# Substitutions in a minibinder against a pineapple cystatin

A loop tryptophan, with a broad ring for packing and an NH for hydrogen bonding, stands out in the binding site on the target, a cystatin domain-containing protein from Ananas comosus. The binder has 80 residues in two helices joined by a loop.

Target sequence: MEKKNEEDDGDTSGEYTSEDDGYVWPDGTRRRTREEWARYHKQVEESEGFDVDLFLGTSEHGFTALTNFDDDDIIECTKAAIEHFNKENDASFRFVKIEKTTCLVVAGFWYYITFQAIDGEANLKIFQTITFYGLDHSIKIDLCRLKPGAT

Starting binder: MTKEEEKAYLEEQYKEAEEDLKLYQKQYKELKAFRKLARKDPNGQSPSYKQIFRAASIGYKNSIKDAKVLMKEIEQKLKQ

Predicted structure:
């Protein structure tokens, strides 16, 4: 059994350049390519943070597209958001289901939630909300609106 | 592009990378403190928390490394 080449990789050997698109981090995730970063930034800009791809095999700081968004705190944020919207707009929408959520972690959880709600006349509408969920379980509704351009 | 214009461009790129590095280092430190508090929360085992903290932690470490690599490359170009 040949000894595995055990060169200490703590410094320079196997380093990458800023233009390398195939680098794999020590934890096994791949480095996001320049084209993927450009797409991410475009998506954040165009969707106001509500819609980013899940870049498989990578990890990212910034907005994270959640693969699991039926957690209790996300549901509670969404219900609080539609109740806030109803109060401000003299409306009676009821929460139906979450379509997607992105999250930005800054001293708490900023959830960017896209969800369905239905009014008393059976009209299904798509909503967007930006909510802050604190570790004290406080909820702040920063925005709740009908999704622009949704039909 | 003149040599003077290229040098000014590279110096601006270095400054931007340095500002990014400082920002990411600060945010990573804050994230680690926040993650410690979140683990004590009754919701600390939720699948979304695990995804969020893992992605953010790895992402900041990697972005810090990227910024350092870019700064080193620019320094080498400025020596020429």
């Amino acid at each position: 059994m040949e000894k595995k080449n055990e060169e200490d990789d703590g410094d320079t050997s196997g380093e990458y350049t800023s233009e390398d698109d195939g680098y794999v981090w020590p934890d096994g995730t791949r480095r996001r390519t320049r084209e993927e970063w450009a797409r991410y930034h475009k998506q954040v800009e165009e969707s106001e943070g509500f819609d980013v791809d899940l870049f498989l095999g990578t990890s990212e700081h910034g907005f994270t597209a959640l693969t699991n968004f039926d957690d209790d705190d996300i549901i509670e944020c969404t219900k609080a958001a539609i109740e806030h919207f109803n109060k401000e707009n003299d409306a009676s929408f009821r929460f139906v289901k979450i379509e997607k959520t992105t999250c930005l972690v800054v001293a708490g959880f900023w959830y960017y939630i896209t969800f369905q709600a239905i009014d008393g006349e059976a009209n299904l509408k798509i909503f967007q909300t930006i909510t802050f969920y604190g570790l004290d379980h406080s909820i702040k509704i920063d925005l709740c609106r009908l999704k622009p351009g949704a039909t | 592009m003149t040599k003077e214009e290229e040098k000014a461009y590279l110096e601006e790129q270095y400054k931007e990378a340095e500002e990014d590095l400082k920002l990411y280092q600060k945010q990573y430190k804050e994230l680690k403190a926040f993650r410690k508090l979140a683990r004590k929360d009754p919701n600390g085992q939720s699948p979304s928390y695990k995804q969020i903290f893992r992605a953010a932690s790895i992402g900041y470490k990697n972005s810090i490394k990227d910024a350092k690599v870019l700064m080193k490359e620019i320094e080498q170009k400025l020596k020429q």

All structures and effects on binding are computed, not measured. Each mutant is built on and compared with the running best, initially the starting binder.

## Asp66 to Ile

What happens when Asp66, in the binder's second helix, becomes Ile?

Prediction: The substitution is computed to be strongly unfavorable. Asp66 hydrogen-bonds to target Tyr16, lies against Trp25 and forms a salt bridge with Arg31. Ile cannot supply that polar chemistry, which may explain why no reliable complex emerges.

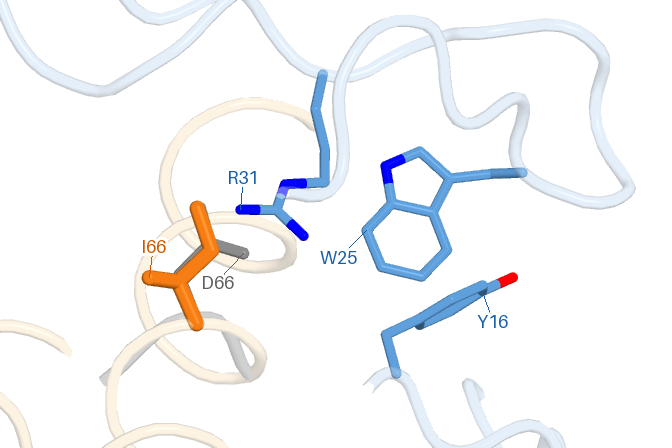
Asp66 to Ile, with the old side chain gray, the new one orange, and target Tyr16, Trp25 and Arg31 blue. These views use one predicted model apiece and draw its polar contacts as dashes; a bond that most other predictions lack is treated as absent in the text.

## Gly44 to Phe

How does Gly44 to Phe, in the binder's loop, fare?

Prediction: Predicted binding is essentially unchanged. Gly has no lasting contact, whereas Phe reaches target Phe109, Tyr133, Leu135 and His137. Contacts lost at binder Pro47, Ser48 and Gln51 may offset that gain.

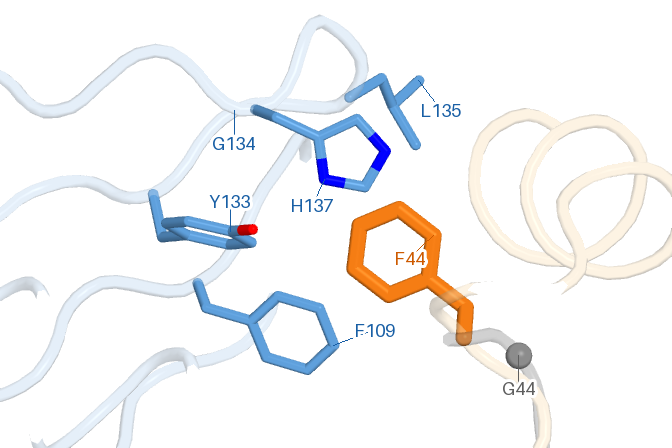
Gly44 to Phe beside target Phe109, Tyr133, Leu135 and His137.

## Tyr49 to Ala

What follows from trimming second-helix Tyr49 to Ala?

Prediction: The change is computed to be about neutral. Ala gives up a hydrogen bond to target Asp73 and most of the packing against Phe109, suggesting that the ring is dispensable.

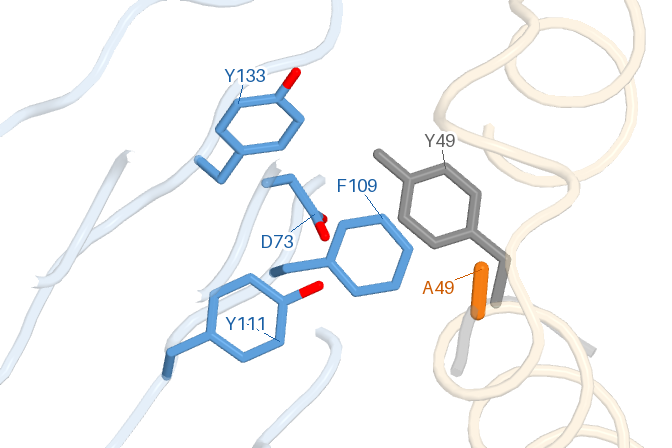
Tyr49 to Ala near target Asp73 and Phe109.

## Gly59 to Tyr, Leu70 to His, Glu73 to Asn

What do these three second-helix substitutions do together?

Prediction: They are predicted to diminish binding sharply, leaving no dependable pose. Originally, Gly59 grazes the target's Ser59–His61 loop, Leu70 brushes target Ser18, and Glu73 hydrogen-bonds to that serine. Crowding or lost bonds could be responsible, but no substitution is isolated.

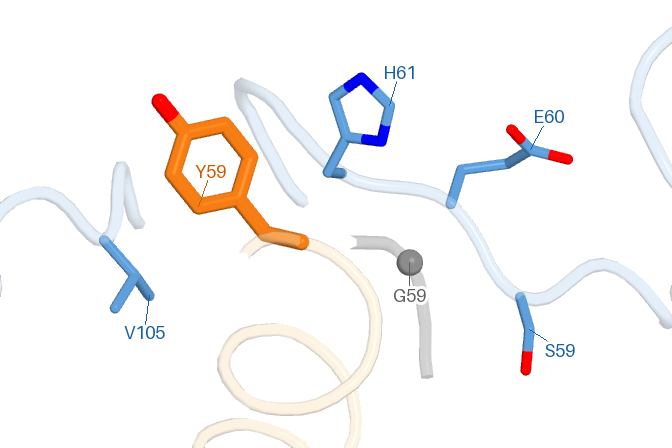
Gly59 to Tyr by target Ser59, Glu60 and His61.

## Ala38 to Ile, Ser48 to His, Ile52 to Phe

What comes of enlarging these side chains across both helices?

Prediction: Predicted binding is reduced, and the mutant's placement is uncertain. Ser48 originally hydrogen-bonds to target Asp71, while Ile52 nestles among target Leu66, Cys103, Val105 and Phe109. Larger residues may not fit there, though Ile38 could also contribute.

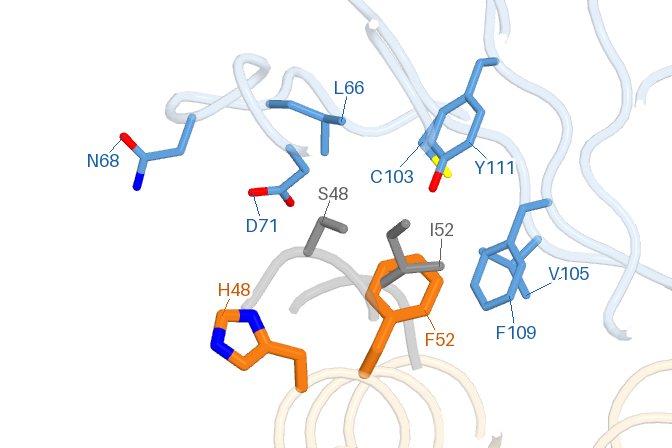
Ile52 to Phe and Ser48 to His among target Leu66, Asp71, Val105 and Phe109.

## Asp66 to Gln

How does the binder respond to Asp66 to Gln?

Prediction: Predicted binding is greatly reduced, with no trustworthy pose. Gln is polar but longer and uncharged. Taken with the Ile mutant, this suggests that a short carboxylate suits target Arg31 and Tyr16.

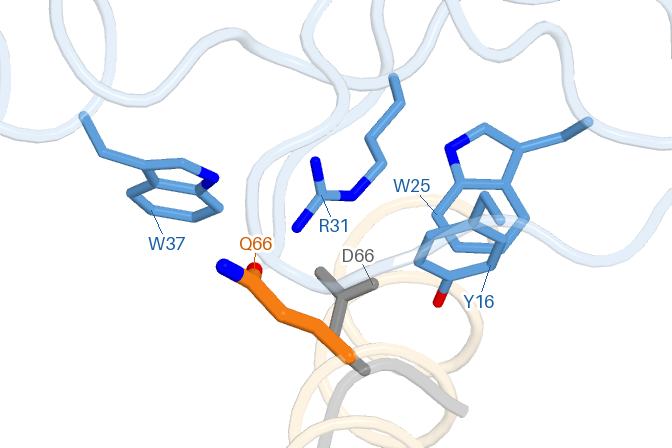
Asp66 to Gln, overlaid on the earlier pose, with target Tyr16, Trp25 and Arg31.

## Ala56 to Asn

What does Ala56 to Asn do in the second helix?

Prediction: It is predicted to boost binding greatly, and this mutant becomes the running best. Ala only skims target Glu60 and His61. Asn rests against His61 and hydrogen-bonds to the backbone of target Gly62, plausibly fastening the helix to this loop.

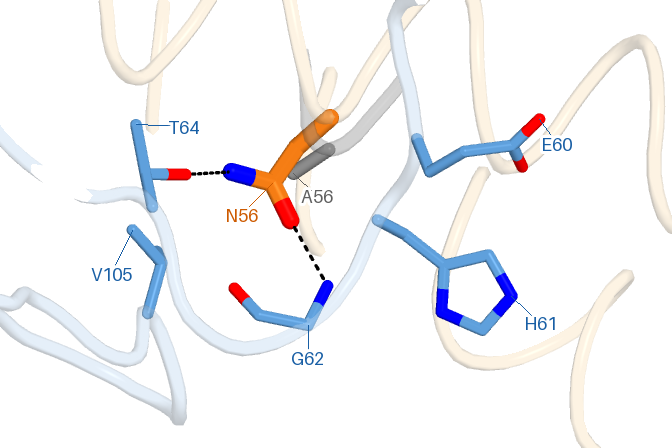
Ala56 to Asn beside target Glu60, His61 and Gly62.

## Tyr49 to Phe, Phe53 to Val, Asn56 to His

What if these three positions along the second helix change at once?

Prediction: Predicted binding stays about level. Phe49 loses the bond to target Asp73, Val53 leaves target Phe109, and His56 bonds to target Thr64 instead of Gly62. The binder shifts, and new first-helix contacts may compensate.

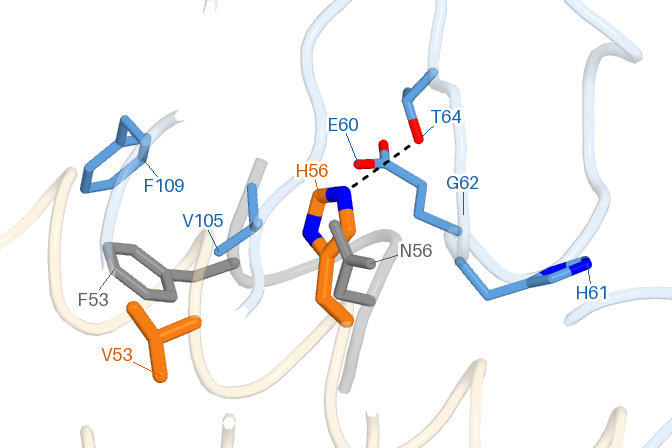
Asn56 to His and Phe53 to Val with target Gly62, Thr64, Val105 and Phe109.

## Tyr49 to Ala, alongside Asn56

How does Tyr49 to Ala fare with binder Asn56 present?

Prediction: The computed effect is negligible. The bond to target Asp73 goes, but Ala still meets target Phe109, and binder Asn43 gains contact with target Tyr133.

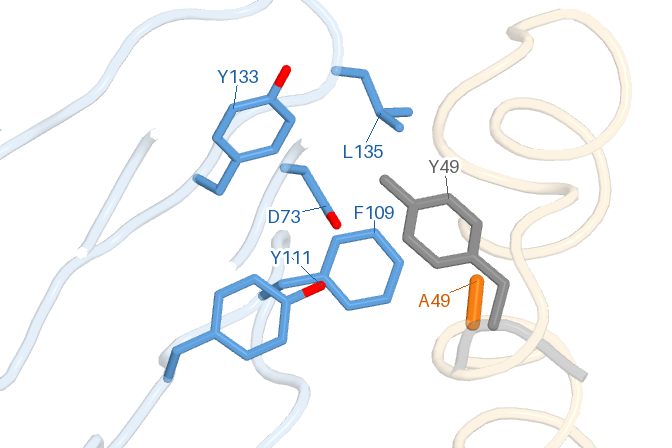
Tyr49 to Ala with target Asp73, Phe109 and Tyr133.

## Tyr60 to Arg

What results from changing second-helix Tyr60 to Arg?

Prediction: This is computed to be highly unfavorable. Both residues lean on target His61, so the contacts do not explain the drop.

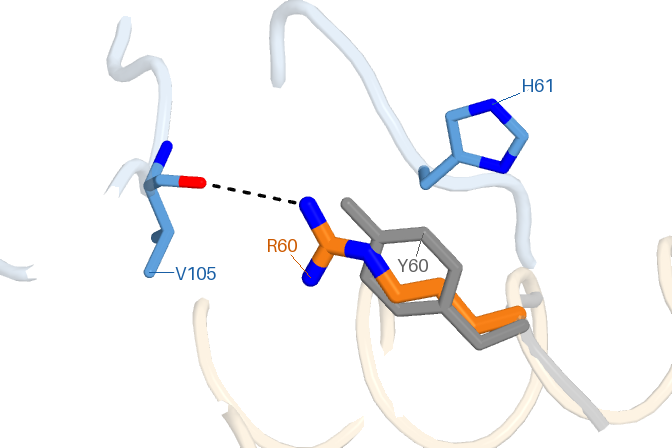
Tyr60 to Arg near target His61 and Val105.

## Lys77 to Trp

What about Lys77 to Trp, near the binder's C-terminus?

Prediction: Predicted binding is much the same. Neither residue steadily touches the target. Elsewhere, gains at binder Arg54 and Ile58 accompany losses at Asp66 and Glu73.

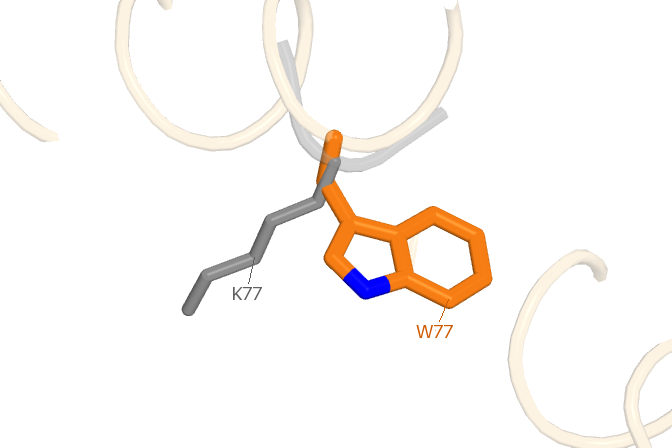
Lys77 to Trp, with the old binder overlaid on the new pose and no target residue close enough to draw.

## Pro42 to Phe

What is the effect of Pro42 to Phe in the binder's loop?

Prediction: It is predicted to diminish binding severely. Pro hardly reaches target His137, while Phe contacts target Phe109, Tyr133, Leu135 and His137. Added packing does not explain the result; proline's rigidity may help shape the loop.

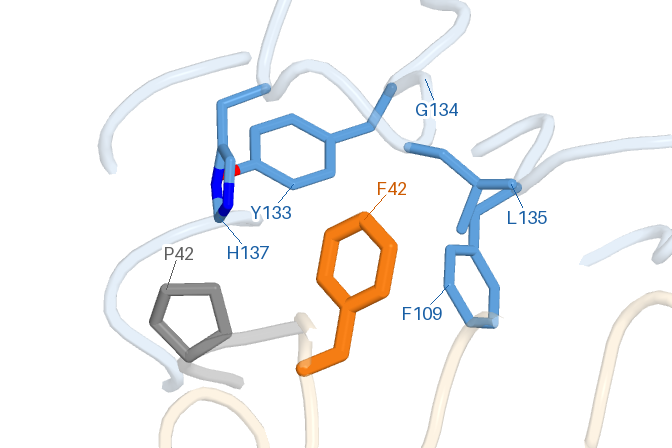
Pro42 to Phe, with the old binder overlaid on the new pose, by target Phe109, Tyr133, Leu135 and His137.

## Tyr49 to Ala, Ala55 to Glu, Asn62 to His

How does this second-helix combination perform?

Prediction: Predicted binding is improved, and all three substitutions enter the running best. His62 keeps Asn's packing against target Trp25 and adds hydrogen bonds to Trp25 and Asp27, as befits a ring that can both donate and accept them. Glu55 settles against target Ser59, while Ala49 touches target Phe109 without the Asp73 bond. Ala49 alone is neutral, which hints at the other two without separating them.

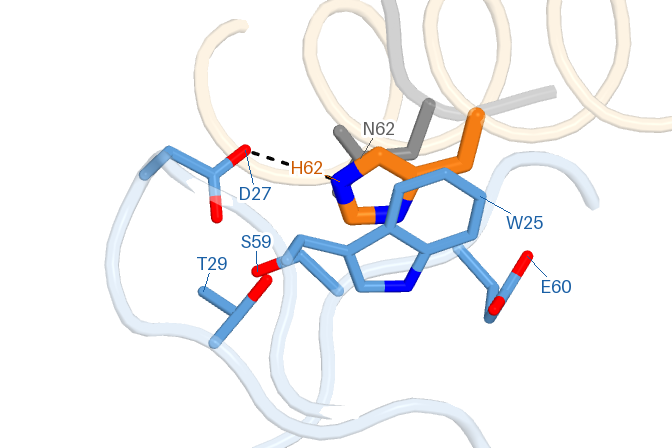
Asn62 to His beside target Trp25, Asp27 and Ser59.

## Ser63 to Phe

What happens when second-helix Ser63 becomes Phe?

Prediction: The substitution is computed to be unfavorable. A hydrogen bond to target His61 gives way to packing against His61 and Trp37, and binder Glu73 loses a bond to target Ser18. The polar contacts seem to be worth more.

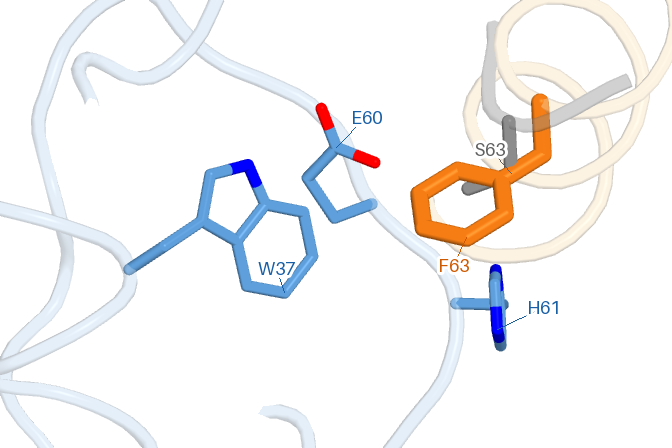
Ser63 to Phe near target Trp37 and His61.

## Asn43 to Ser

What does shortening loop residue Asn43 to Ser do?

Prediction: Predicted binding is practically unchanged. Asn lightly touches target His137, whereas Ser sits against target Asp73 and Tyr133. Gains and losses elsewhere may cancel out.

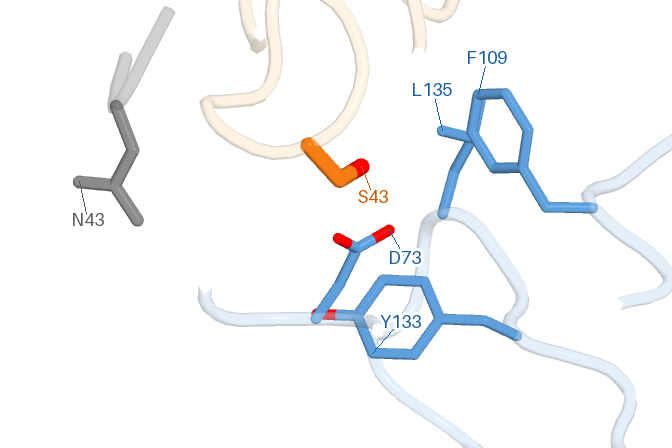
Asn43 to Ser, with the old binder overlaid on the new pose, near target Asp73 and Tyr133.

## Gly44 to Phe, alongside Ala49, Glu55, Asn56 and His62

How does Gly44 to Phe fare in this background?

Prediction: It is computed to be favorable and joins the running best. Where Gly has no stable contact, the ring covers a largely hydrophobic patch of target Phe109, Tyr133, Gly134 and Leu135. Binder Ser48 and Gln51 now gain hydrogen bonds instead of losing them, which may explain the difference from the earlier neutral result.

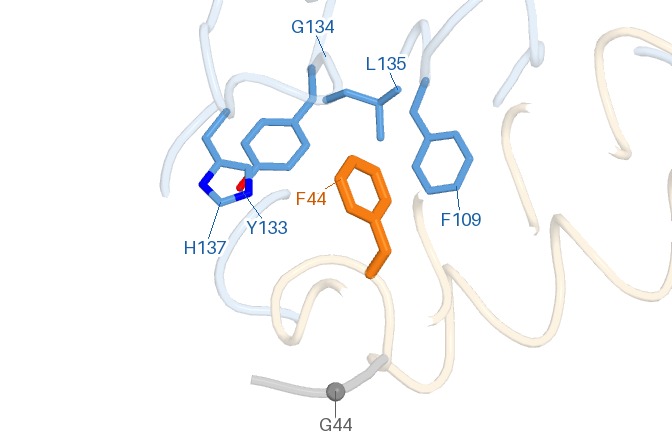
Gly44 to Phe, with the old binder overlaid on the new pose, by target Phe109, Tyr133, Gly134 and Leu135.

## Ala38 to Val

What comes of Ala38 to Val in the first helix?

Prediction: It is computed to be roughly neutral. Either side chain only grazes target Leu135, so the extra bulk apparently adds little.

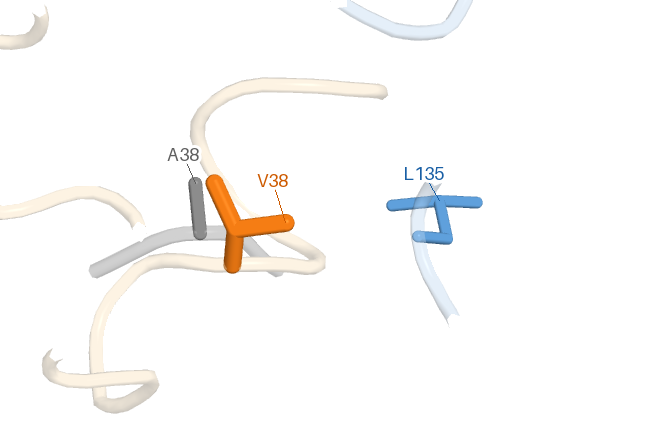
Ala38 to Val near target Leu135.

## Gly59 to Ser

What if second-helix Gly59 becomes Ser?

Prediction: Predicted binding is reduced. Gly skims the target loop, while Ser presses on target Glu60 and His61 and hydrogen-bonds to the latter. Binder Leu37, Phe44 and Ser48 lose contacts, so even a small side chain here may disturb the wider fit.

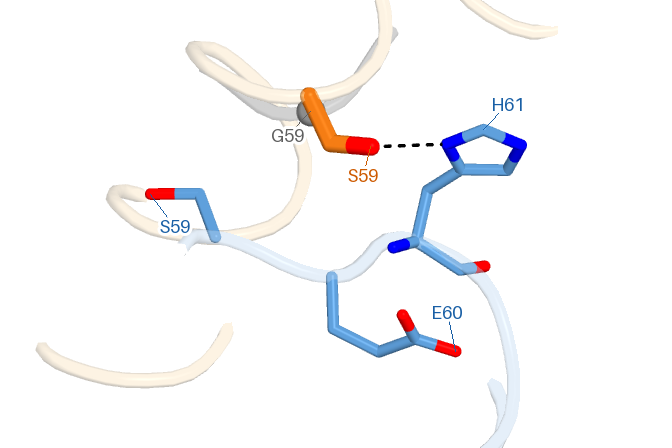
Gly59 to Ser beside target Ser59, Glu60 and His61.

## Ser46 to Arg, Pro47 to Thr, His62 to Gln

How do these loop and second-helix substitutions combine?

Prediction: They are predicted to diminish binding. Arg46 keeps contact with target Asp71 and adds a salt bridge to Asp73, and Thr47 stays against target Asn68. Gln62 loses histidine's bonds to target Trp25, Asp27 and Ser59. That loss is a plausible cause, but the binder also shifts and no substitution is tested alone.

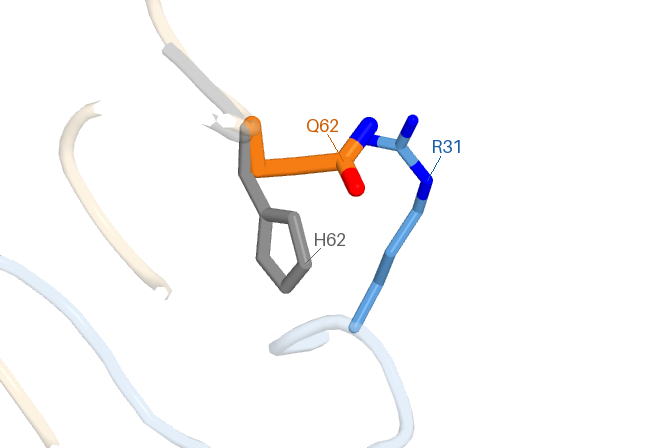
His62 to Gln, with the old binder overlaid on the new pose, near target Arg31.

## Which design ranks best overall?

The best carries Gly44 to Phe, Tyr49 to Ala, Ala55 to Glu, Ala56 to Asn and Asn62 to His. Its interface is modelled with confidence, and predicted binding is greatly improved over the start.

Its sequence: MTKEEEKAYLEEQYKEAEEDLKLYQKQYKELKAFRKLARKDPNFQSPSAKQIFRENSIGYKHSIKDAKVLMKEIEQKLKQ

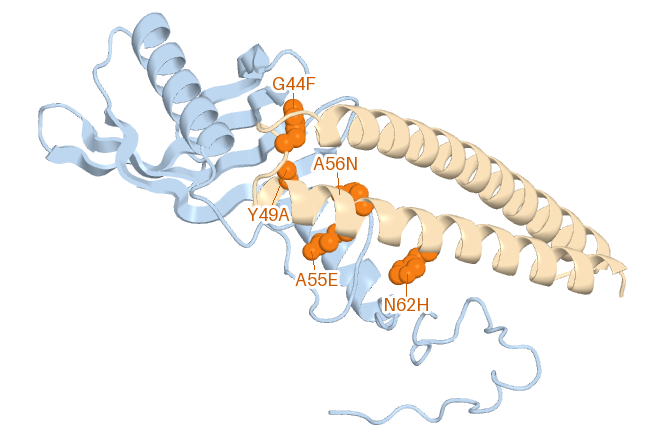
The whole final complex, with the target pale blue, the binder pale orange and side chains that differ from the start as orange spheres.

## What does this target want from a binder?

The predictions favor hydrophobic packing around target Phe109, supplied by binder Phe34, Ile52, Phe53 and, in a suitable background, Phe44. Binder position 49 can be small, while Ser48 and Gln51 provide hydrogen bonds nearby.

Along the target's loops, they favor specific polar partners. Binder Asn56, Ser63 and aromatic Tyr60 surround target His61. Binder Asp66 offers a short acid to target Tyr16 and Arg31, and His62, favored as part of a combination, bonds to target Trp25 and Asp27.

The predictions argue against giving the binder a side chain at Gly59, Ile or Gln at 66, Arg at 60, or Phe at 42 or 63. Extra contacts alone do not ensure better predicted binding.